The binder covers a patch of a cupin from Caballeronia glathei made up of a glycine-rich loop, the helical turns on either side of it and several neighboring loops. Exposed hydrophobic side chains lie there among charged ones.

Target sequence: MQPFIVTPDEGEAVRPFGIDMRIMLTAEQTGGALAAVYAKHEPGQGPIDHVHFEQEEYFLVLEGTYEITVGDVTREVGRGALCFIPRGVVHAFRNVGTETAAMLDWSIPGGQDRYFRTIHELGAGGGFDADTIVELSRQHDTAFPAKEARE

Starting binder sequence: EEISLSDLLSLDKEDLDYLIFIVQLFGYDVDEGDDDEDRAKSIYRALISAENPELYKFIAKYIEKKR

Modelled complex:
């Protein structure tokens, strides 16, 4: 493994779900140990409830104010807040401020970098639809409780 | 080409369910309820306020198929 230092402007730019992201650390670079992205969210933007069964996820708030829900816990938090999402725990968050918010989002083991790149490419290619998104997400250890009944 | 509220108001419950999920996937809140008119209005508000070209393009393509 080669050491490096990277800034958000140097990370690979992707826009999964229209979210501005920079892939900062890939699973390949860490031998599969973890992956990390820098993500920016505009006011009101954030994912719906979702869950991972084989990966743990971590959020570190870098800018702005988020409302974060992990399991039964909901908090409004700002810069410096660390969020730990164990395997099997449903989570979501949203920028509840008035300015662009940002976080570092990483997962153990690595793989979210491939997921976000795949979603970005699907949107760019015009092949985006809900059934395809749900299936690709399942292939990348991501499930949406709200859509379990449709499957 | 351009999405109107009228386009969304013409959709049936199944189409509205689908588009609500799409808007939520893109990370925007929508009002949930049983009234299809309110649901269509909620989608429209999210679409107008989001400034998300990927979302707009997807919904526009979906509406075009229904015309």
């Amino acid at each position: 493994m080669q050491p490096f230092i990277v800034t958000p402007d140097e990370g690979e730019a992707v826009r999964p779900f229209g979210i501005d992201m920079r892939i900062m650390l890939t699973a390949e670079q860490t031998g599969g140990a973890l992956a990390a992205v820098y993500a920016k969210h505009e006011p009101g933007q954030g994912p719906i409830d979702h869950v991972h069964f084989e990966q743990e996820e971590y959020f570190l708030v870098l800018e702005g104010t988020y409302e974060i829900t992990v399991g039964d816990v909901t908090r409004e938090v700002g810069r410096g807040a660390l969020c730990f999402i164990p395997r099997g725990v449903v989570h979501a968050f949203r920028n509840v401020g008035t300015e662009t918010a940002a976080m570092l989002d990483w997962s153990i083991p690595g793989g979210q970098d491939r997921y976000f790149r795949t979603i970005h490419e699907l949107g760019a290619g015009g092949g985006f639809d809900a059934d395809t998104i749900v299936e690709l997400s399942r292939q990348h250890d991501t499930a949406f409780p709200a859509k379990e009944a449709r499957e | 080409e351009e999405i109107s509220l009228s386009d969304l108001l013409s959709l049936d419950k199944e189409d509205l369910d689908y588009l609500i999920f799409i808007v939520q996937l893109f990370g925007y809140d929508v009002d949930e309820g049983d009234d299809d008119e309110d649901r269509a209005k909620s989608i429209y508000r999210a679409l107008i306020s989001a400034e998300n070209p990927e979302l707009y393009k997807f919904i526009a393509k979906y509406i075009e198929k229904k015309r």

All structures and binding effects here are computed, not measured. Each step mutates the template, meaning the best design so far, and is compared with it. Mutated positions always belong to the binder.

## Step 1

Asp17Asn + Leu25Ala alters helix 2, where Asp17 grazes the target's Arg150 and Leu25 rests against its Phe17, Ile133 and Phe144. Would the complex be more or less stable?

Prediction: Less stable. No reliable pose emerges. Shrinking the leucine plausibly empties a hydrophobic site, though the lost charge may contribute. The template stays.

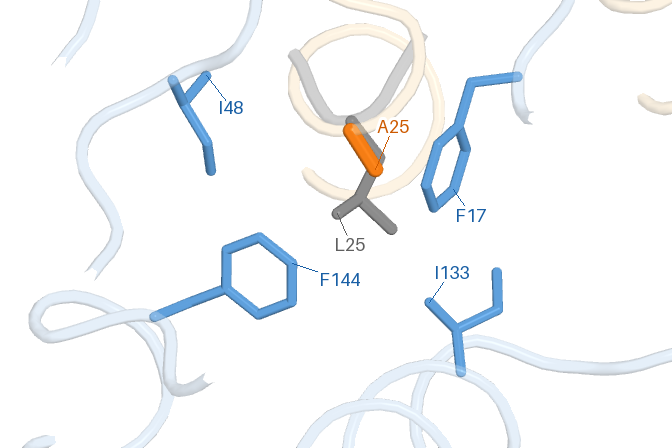
Leu25Ala beside target Phe17, Ile133 and Phe144, with the old side chain gray, the new one orange and target residues blue. Dashes in these pictures mark polar contacts in a single prediction; the text follows the consensus of the predictions, so the two can differ.

## Step 2

In helix 2, Tyr18 and Ile22 both touch the target's Ala130, and Tyr18 hydrogen-bonds to its backbone. What is the expected outcome of Tyr18Asn + Ile22Val?

Prediction: Probably unchanged binding. Asn18 only brushes target Ala130 and Lys147, while Val22 still meets Ala130. The tyrosine's contacts seem dispensable, but neither mutation is kept.

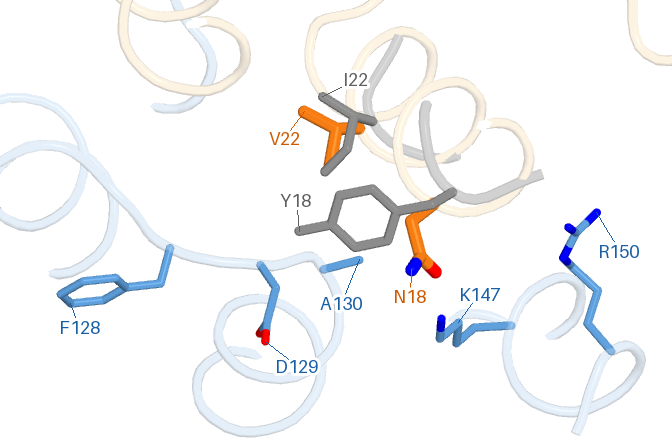
Tyr18Asn + Ile22Val near target Asp129, Ala130 and Lys147.

## Step 3

Phe21, in helix 2, lies against the target's Ile48, Ala130, Val134 and Lys147. Is Phe21Glu an improvement over the template?

Prediction: Yes, an improvement. Glu21 still touches target Ala130 and forms a salt bridge with Arg150, while binder Gln24 gains a hydrogen bond to target Lys147. These polar links apparently outweigh the lost ring and the nearby negative charge of target Asp131. This variant becomes the template.

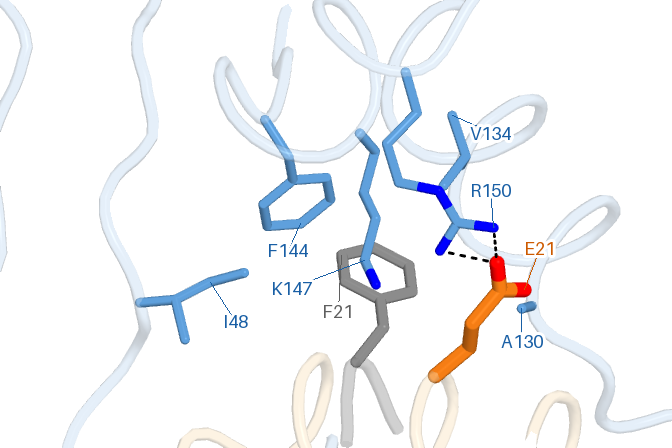
Phe21Glu with target Ile48, Ala130, Lys147 and Arg150.

## Step 4

Tyr18 now leans on the target's Asp129. Glu54, in helix 4, touches the target's Gly18 and forms a salt bridge with its Arg15. Does Tyr18Asn + Glu54Asp damage the interface?

Prediction: No, binding likely benefits greatly. Both new residues retain those contacts, and binder Phe58 gains contact with target Gly123 and a backbone hydrogen bond to Gly127. Shorter side chains may let helix 4 settle closer, though neither mutation is tested alone. Both are carried forward.

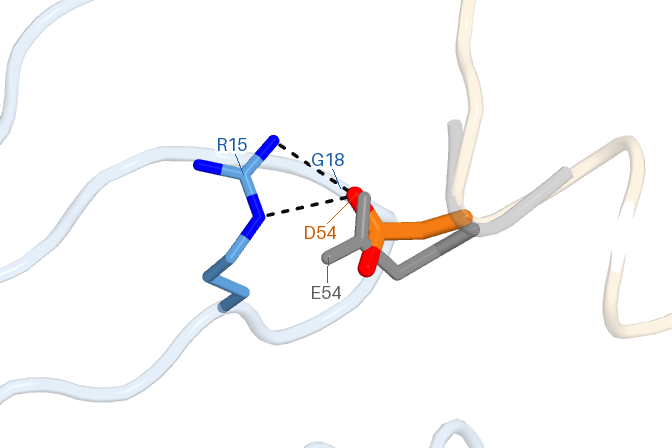
Glu54Asp beside target Arg15 and Gly18.

## Step 5

Leu25 now nestles among the target's Ala130, Ile133, Val134, Phe144 and Lys147. Would Leu25Phe make the complex more or less stable?

Prediction: Less stable. The ring reaches target Phe17 and Ile48 but leaves Val134, and binder Ile22 slips off target Ala130. The site probably fits leucine better than a broad, rigid ring, and Leu25 stays.

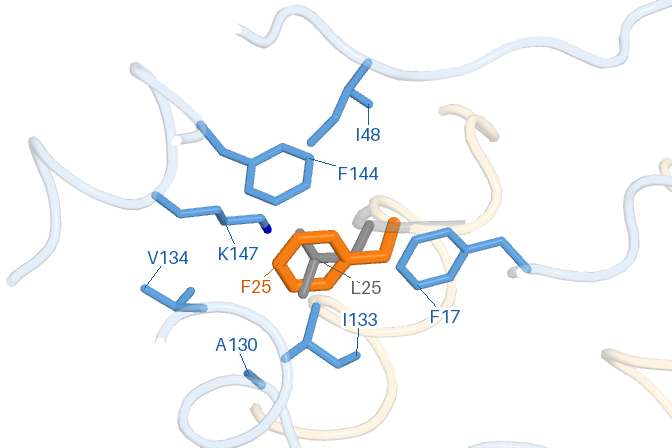
Leu25Phe amid target Phe17, Ile48, Ile133, Val134 and Phe144.

## Step 6

Asn52, in a binder loop, hydrogen-bonds to the backbone of the target's Phe17. What outcome is expected from Asn52Met?

Prediction: Probably much weaker binding. Methionine touches target Gly18 but cannot replace the amide's hydrogen bond, which likely anchors this loop. The template keeps Asn52.

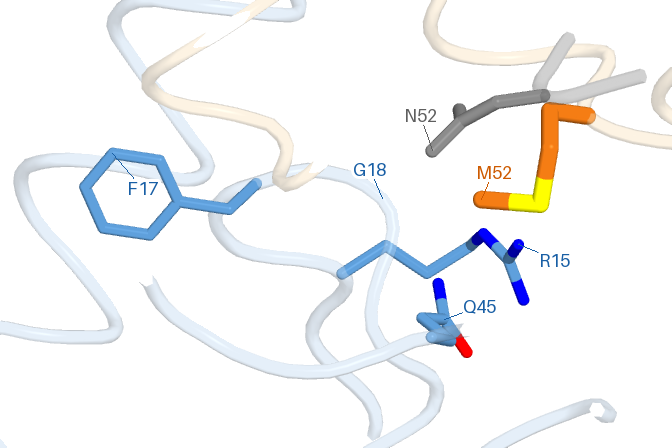
Asn52Met near target Phe17 and Gly18.

## Step 7

Asn18 touches the target's Asp129, and Lys61, in helix 4, lies along its Gly126 and Gly127. Does Asn18Leu + Lys61Leu improve on the template?

Prediction: No, it is a large step backward. Neither leucine holds a lasting contact, and binder Phe58 loses target Gly123 and Gly126. Both sites may prefer polar groups, although the blame cannot be divided. The pair is dropped.

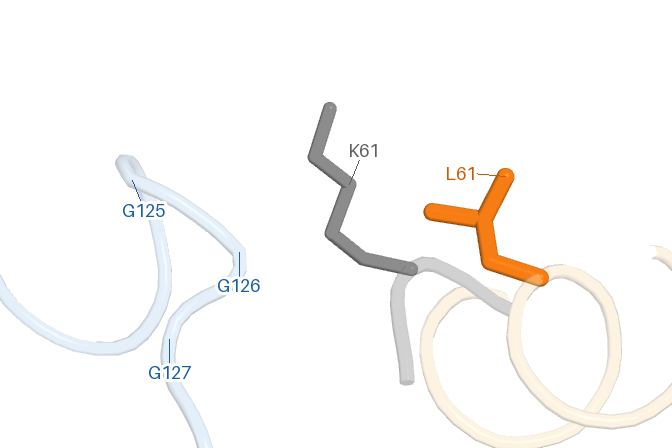
Lys61Leu beside target Gly125, Gly126 and Gly127.

## Step 8

Gln24, in helix 2, hydrogen-bonds to the target's Lys147, while Asp54 pairs with its Arg15. Does Gln24Leu + Asp54Glu harm the interface?

Prediction: Yes, binding likely suffers. Leu24 gives up the hydrogen bond and merely skims target Ile48, whereas Glu54 preserves the salt bridge. The lost bond is a plausible cause, but the longer acid may also matter. Neither is kept.

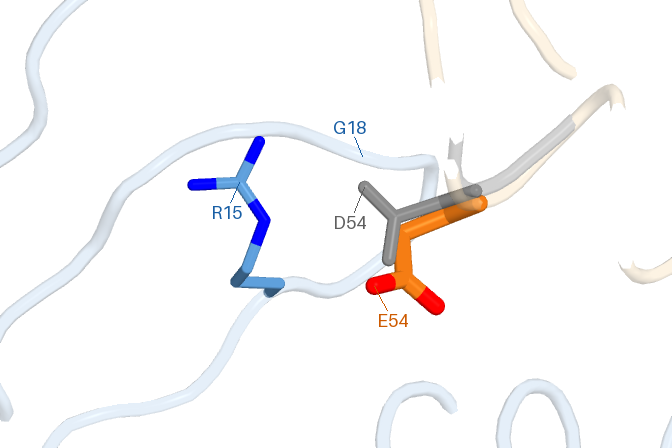
Asp54Glu with target Arg15 and Gly18.

## Step 9

Gln24 bonds to the target's Lys147. Phe58, in helix 4, lies against its Leu122, Gly123, Gly126, Gly127, Phe128 and Ile133. Would Gln24Glu + Phe58Tyr make the complex more or less stable?

Prediction: More stable. Glu24 turns the hydrogen bond into a salt bridge. Tyr58 keeps most of the ring's contacts and adds a hydrogen bond to the backbone of target Phe128. Either could explain the gain, and both enter the template.

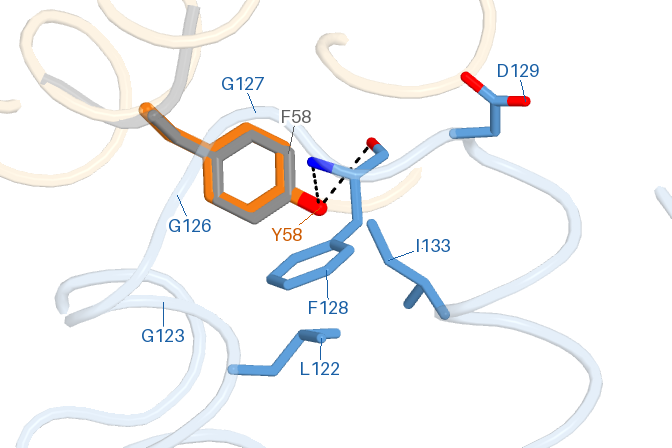
Phe58Tyr against target Leu122, Gly123, Gly127 and Phe128.

## Step 10

Tyr58 covers the target's glycine-rich loop, and Lys65, further along helix 4, hydrogen-bonds to the backbone of target Gly126. What is the expected outcome of Tyr58Trp + Lys65Val?

Prediction: Probably greatly diminished binding. Tryptophan retains the hydrogen bonds and most of the packing, but valine makes no stable contact. Losing the lysine's bond may be responsible, as may the bulkier ring. The template stands.

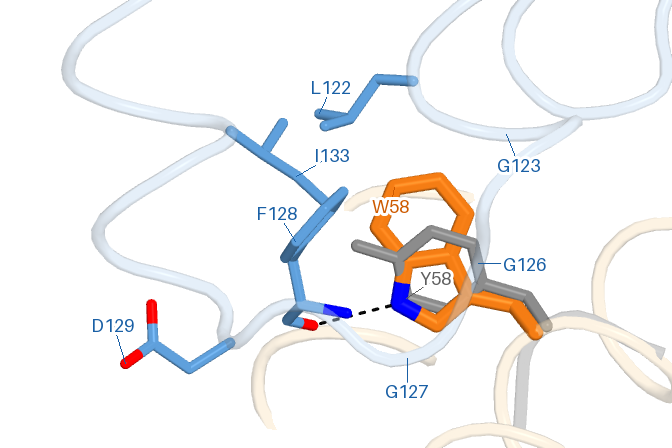
Tyr58Trp against target Leu122, Gly127, Phe128 and Ile133.

## Step 11

Phe26, in helix 2, rests on the target's Phe17. Is Phe26Tyr an improvement over the template?

Prediction: No, it is on par. Tyrosine makes the same contact, and its hydroxyl appears to find no partner on the target. Phe26 remains.

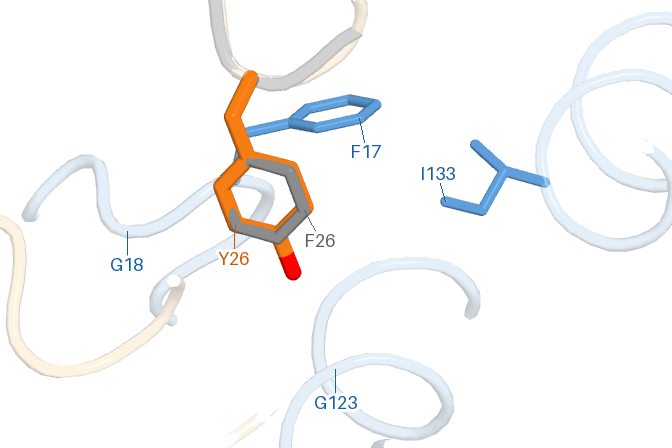
Phe26Tyr next to target Phe17 and Gly18.

## Step 12

Lys61 runs alongside the target's Gly126 and Gly127. Does Lys61Tyr damage the interface?

Prediction: Yes, binding likely suffers badly. Tyrosine touches the same glycines, but binder Tyr58 loses target Gly123 and Gly126, and binder Glu21 loses its salt bridge to target Arg150. As with leucine, replacing the long, flexible lysine seems to unsettle the neighboring ring. Lys61 stays.

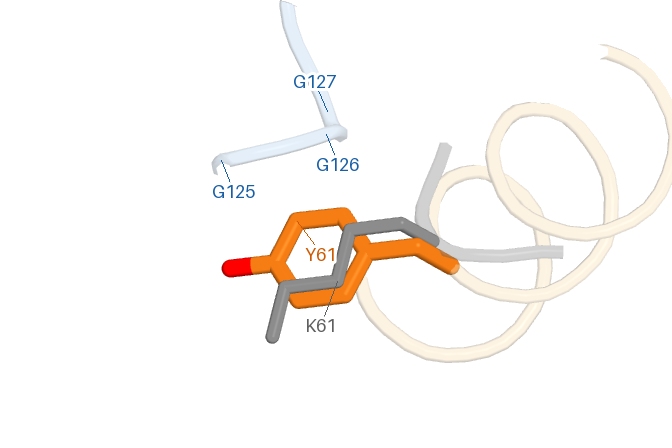
Lys61Tyr alongside target Gly126 and Gly127.

## Step 13

Ile22 touches the target's Ala130, and Leu25 fills the site around its Ile133, Val134 and Phe144. Would Ile22Tyr + Leu25Tyr make the complex more or less stable?

Prediction: Far less stable. The binder cannot be placed with confidence. Large rings on adjacent turns of helix 2 may crowd the interface, and the pair is discarded.

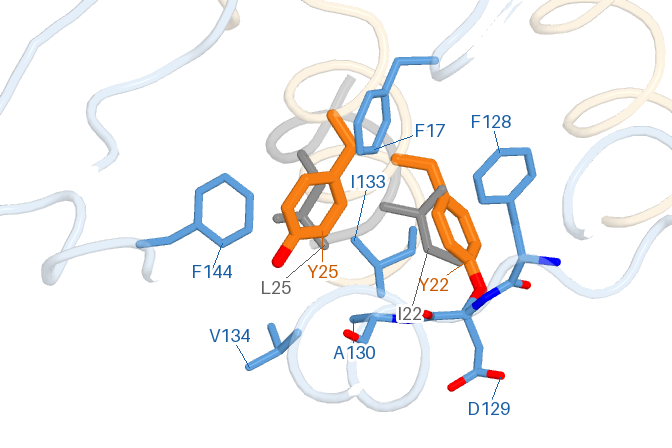
Ile22Tyr + Leu25Tyr near target Ala130, Ile133, Val134 and Phe144.

## Step 14

Glu21 pairs with the target's Arg150, one turn from Leu25 in its hydrophobic site. What outcome is expected from Glu21Thr + Leu25Phe?

Prediction: Probably much weaker binding. Thr21 swaps the salt bridge for a hydrogen bond to target Lys147, and Phe25 again reaches target Phe17 and Ile48. Binder Asn52 and Tyr58 each lose a hydrogen bond. Phe25 was unfavorable alone, and removing the acid likely compounds that. Neither is adopted.

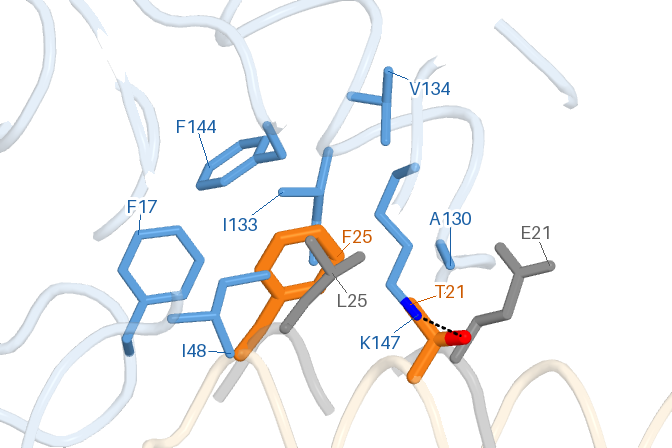
Glu21Thr + Leu25Phe with target Phe17, Ile48, Ala130 and Lys147.

## Step 15

Asn18 touches the target's Asp129 and now hydrogen-bonds to its Ala130 backbone. Glu32, in a binder loop, has no regular target contact. Does Asn18Ile + Glu32Lys improve on the template?

Prediction: No, it is a major step backward. Neither new residue engages the target. Isoleucine cannot supply the amide's bond, a likely cost, though the charge reversal could act indirectly. The template is unchanged.

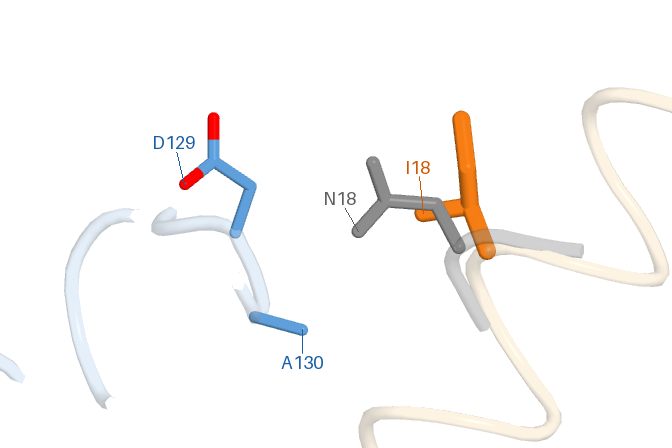
Asn18Ile near target Asp129 and Ala130.

## Step 16

Asn18 sits by the target's Asp129 and Ala130, and Glu21 bridges to its Arg150. Does Asn18Glu + Glu21Phe harm the interface?

Prediction: Yes, binding likely suffers severely. Glu18 keeps the backbone bond but brings negative charge close to target Asp129. Phe21 returns to target Ile48 and Val134, the binder shifts, and the salt bridges to target Arg150 and Lys147 vanish. Repulsion and lost charge pairing probably combine. Both mutations are dropped.

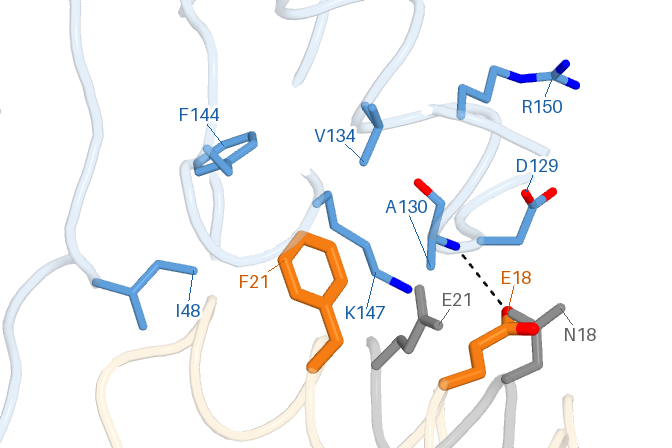
Asn18Glu + Glu21Phe with target Asp129, Val134, Lys147 and Arg150.

## Step 17

Asn52 and Lys65 hydrogen-bond to the target's backbone at Phe17 and Gly126, respectively. Would Asn52Phe + Lys65Arg make the complex more or less stable?

Prediction: Much less stable. Arg65 bonds to target Gly125 as well as Gly126, but Phe52 forfeits its hydrogen bond and touches target Gln45 instead. The earlier methionine result makes position 52 the likelier cause. The template holds.

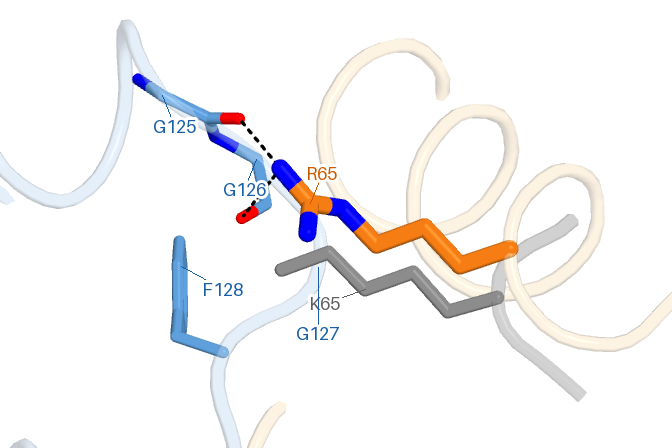
Lys65Arg beside target Gly125, Gly126 and Gly127.

## Step 18

Leu25 contacts the target's Ala130, Ile133, Val134, Phe144 and Lys147. What is the expected outcome of Leu25Tyr?

Prediction: Probably greatly diminished binding. Like phenylalanine, tyrosine reaches target Phe17 and Ile48 and leaves Val134. Binder Asn52 and Tyr58 also lose hydrogen bonds to the target's backbone, suggesting that the bulky ring disturbs the wider fit. Leu25 is retained.

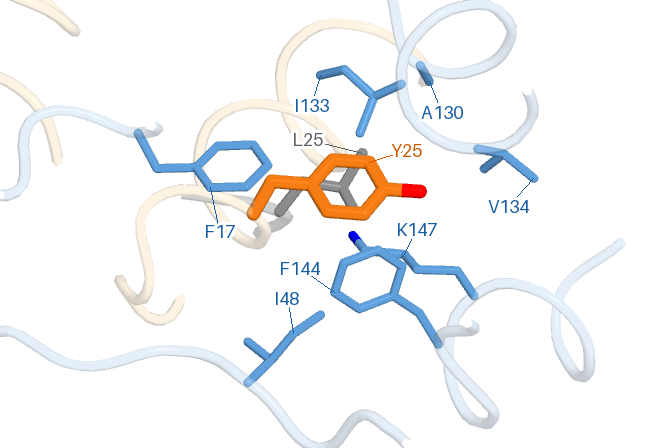
Leu25Tyr amid target Phe17, Ile48, Ile133, Val134 and Phe144.

## What the target wants

The best design is the template from step 9, carrying Tyr18Asn + Phe21Glu + Gln24Glu + Glu54Asp + Phe58Tyr. It is predicted to bind far better than the starting design, with a confidently modelled interface.

Final binder sequence: EEISLSDLLSLDKEDLDNLIEIVELFGYDVDEGDDDEDRAKSIYRALISAENPDLYKYIAKYIEKKR

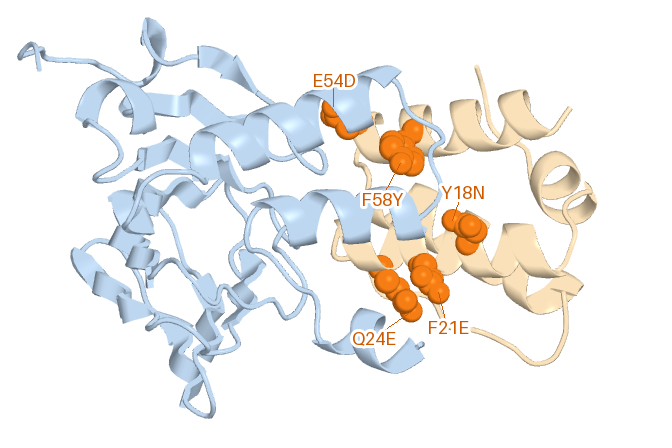
The final complex, with the target pale blue, the binder pale orange and side chains that differ from the start as orange spheres.

On binder helix 2, the predictions favor leucine at 25, against target Ile133, Val134 and Phe144, flanked by acids at 21 and 24 that pair with target Arg150 and Lys147. A small, neutral amide suits position 18, beside target Asp129 and Ala130, although it was only changed together with other positions. Phenylalanine and tyrosine serve equally at 26.

Elsewhere, they favor asparagine at 52 for the backbone of target Phe17, and an acid at 54, aspartate in the best design, for target Arg15. The target's glycine-rich loop is best matched by tyrosine at 58 with lysines at 61 and 65.

They argue against aromatic rings at 21, 25 and 61 and hydrophobic replacements at 52. Less certainly, since the evidence comes from paired mutations, they discourage alanine at 25, hydrophobic residues at 24 and 65, and aliphatic or acidic side chains at 18.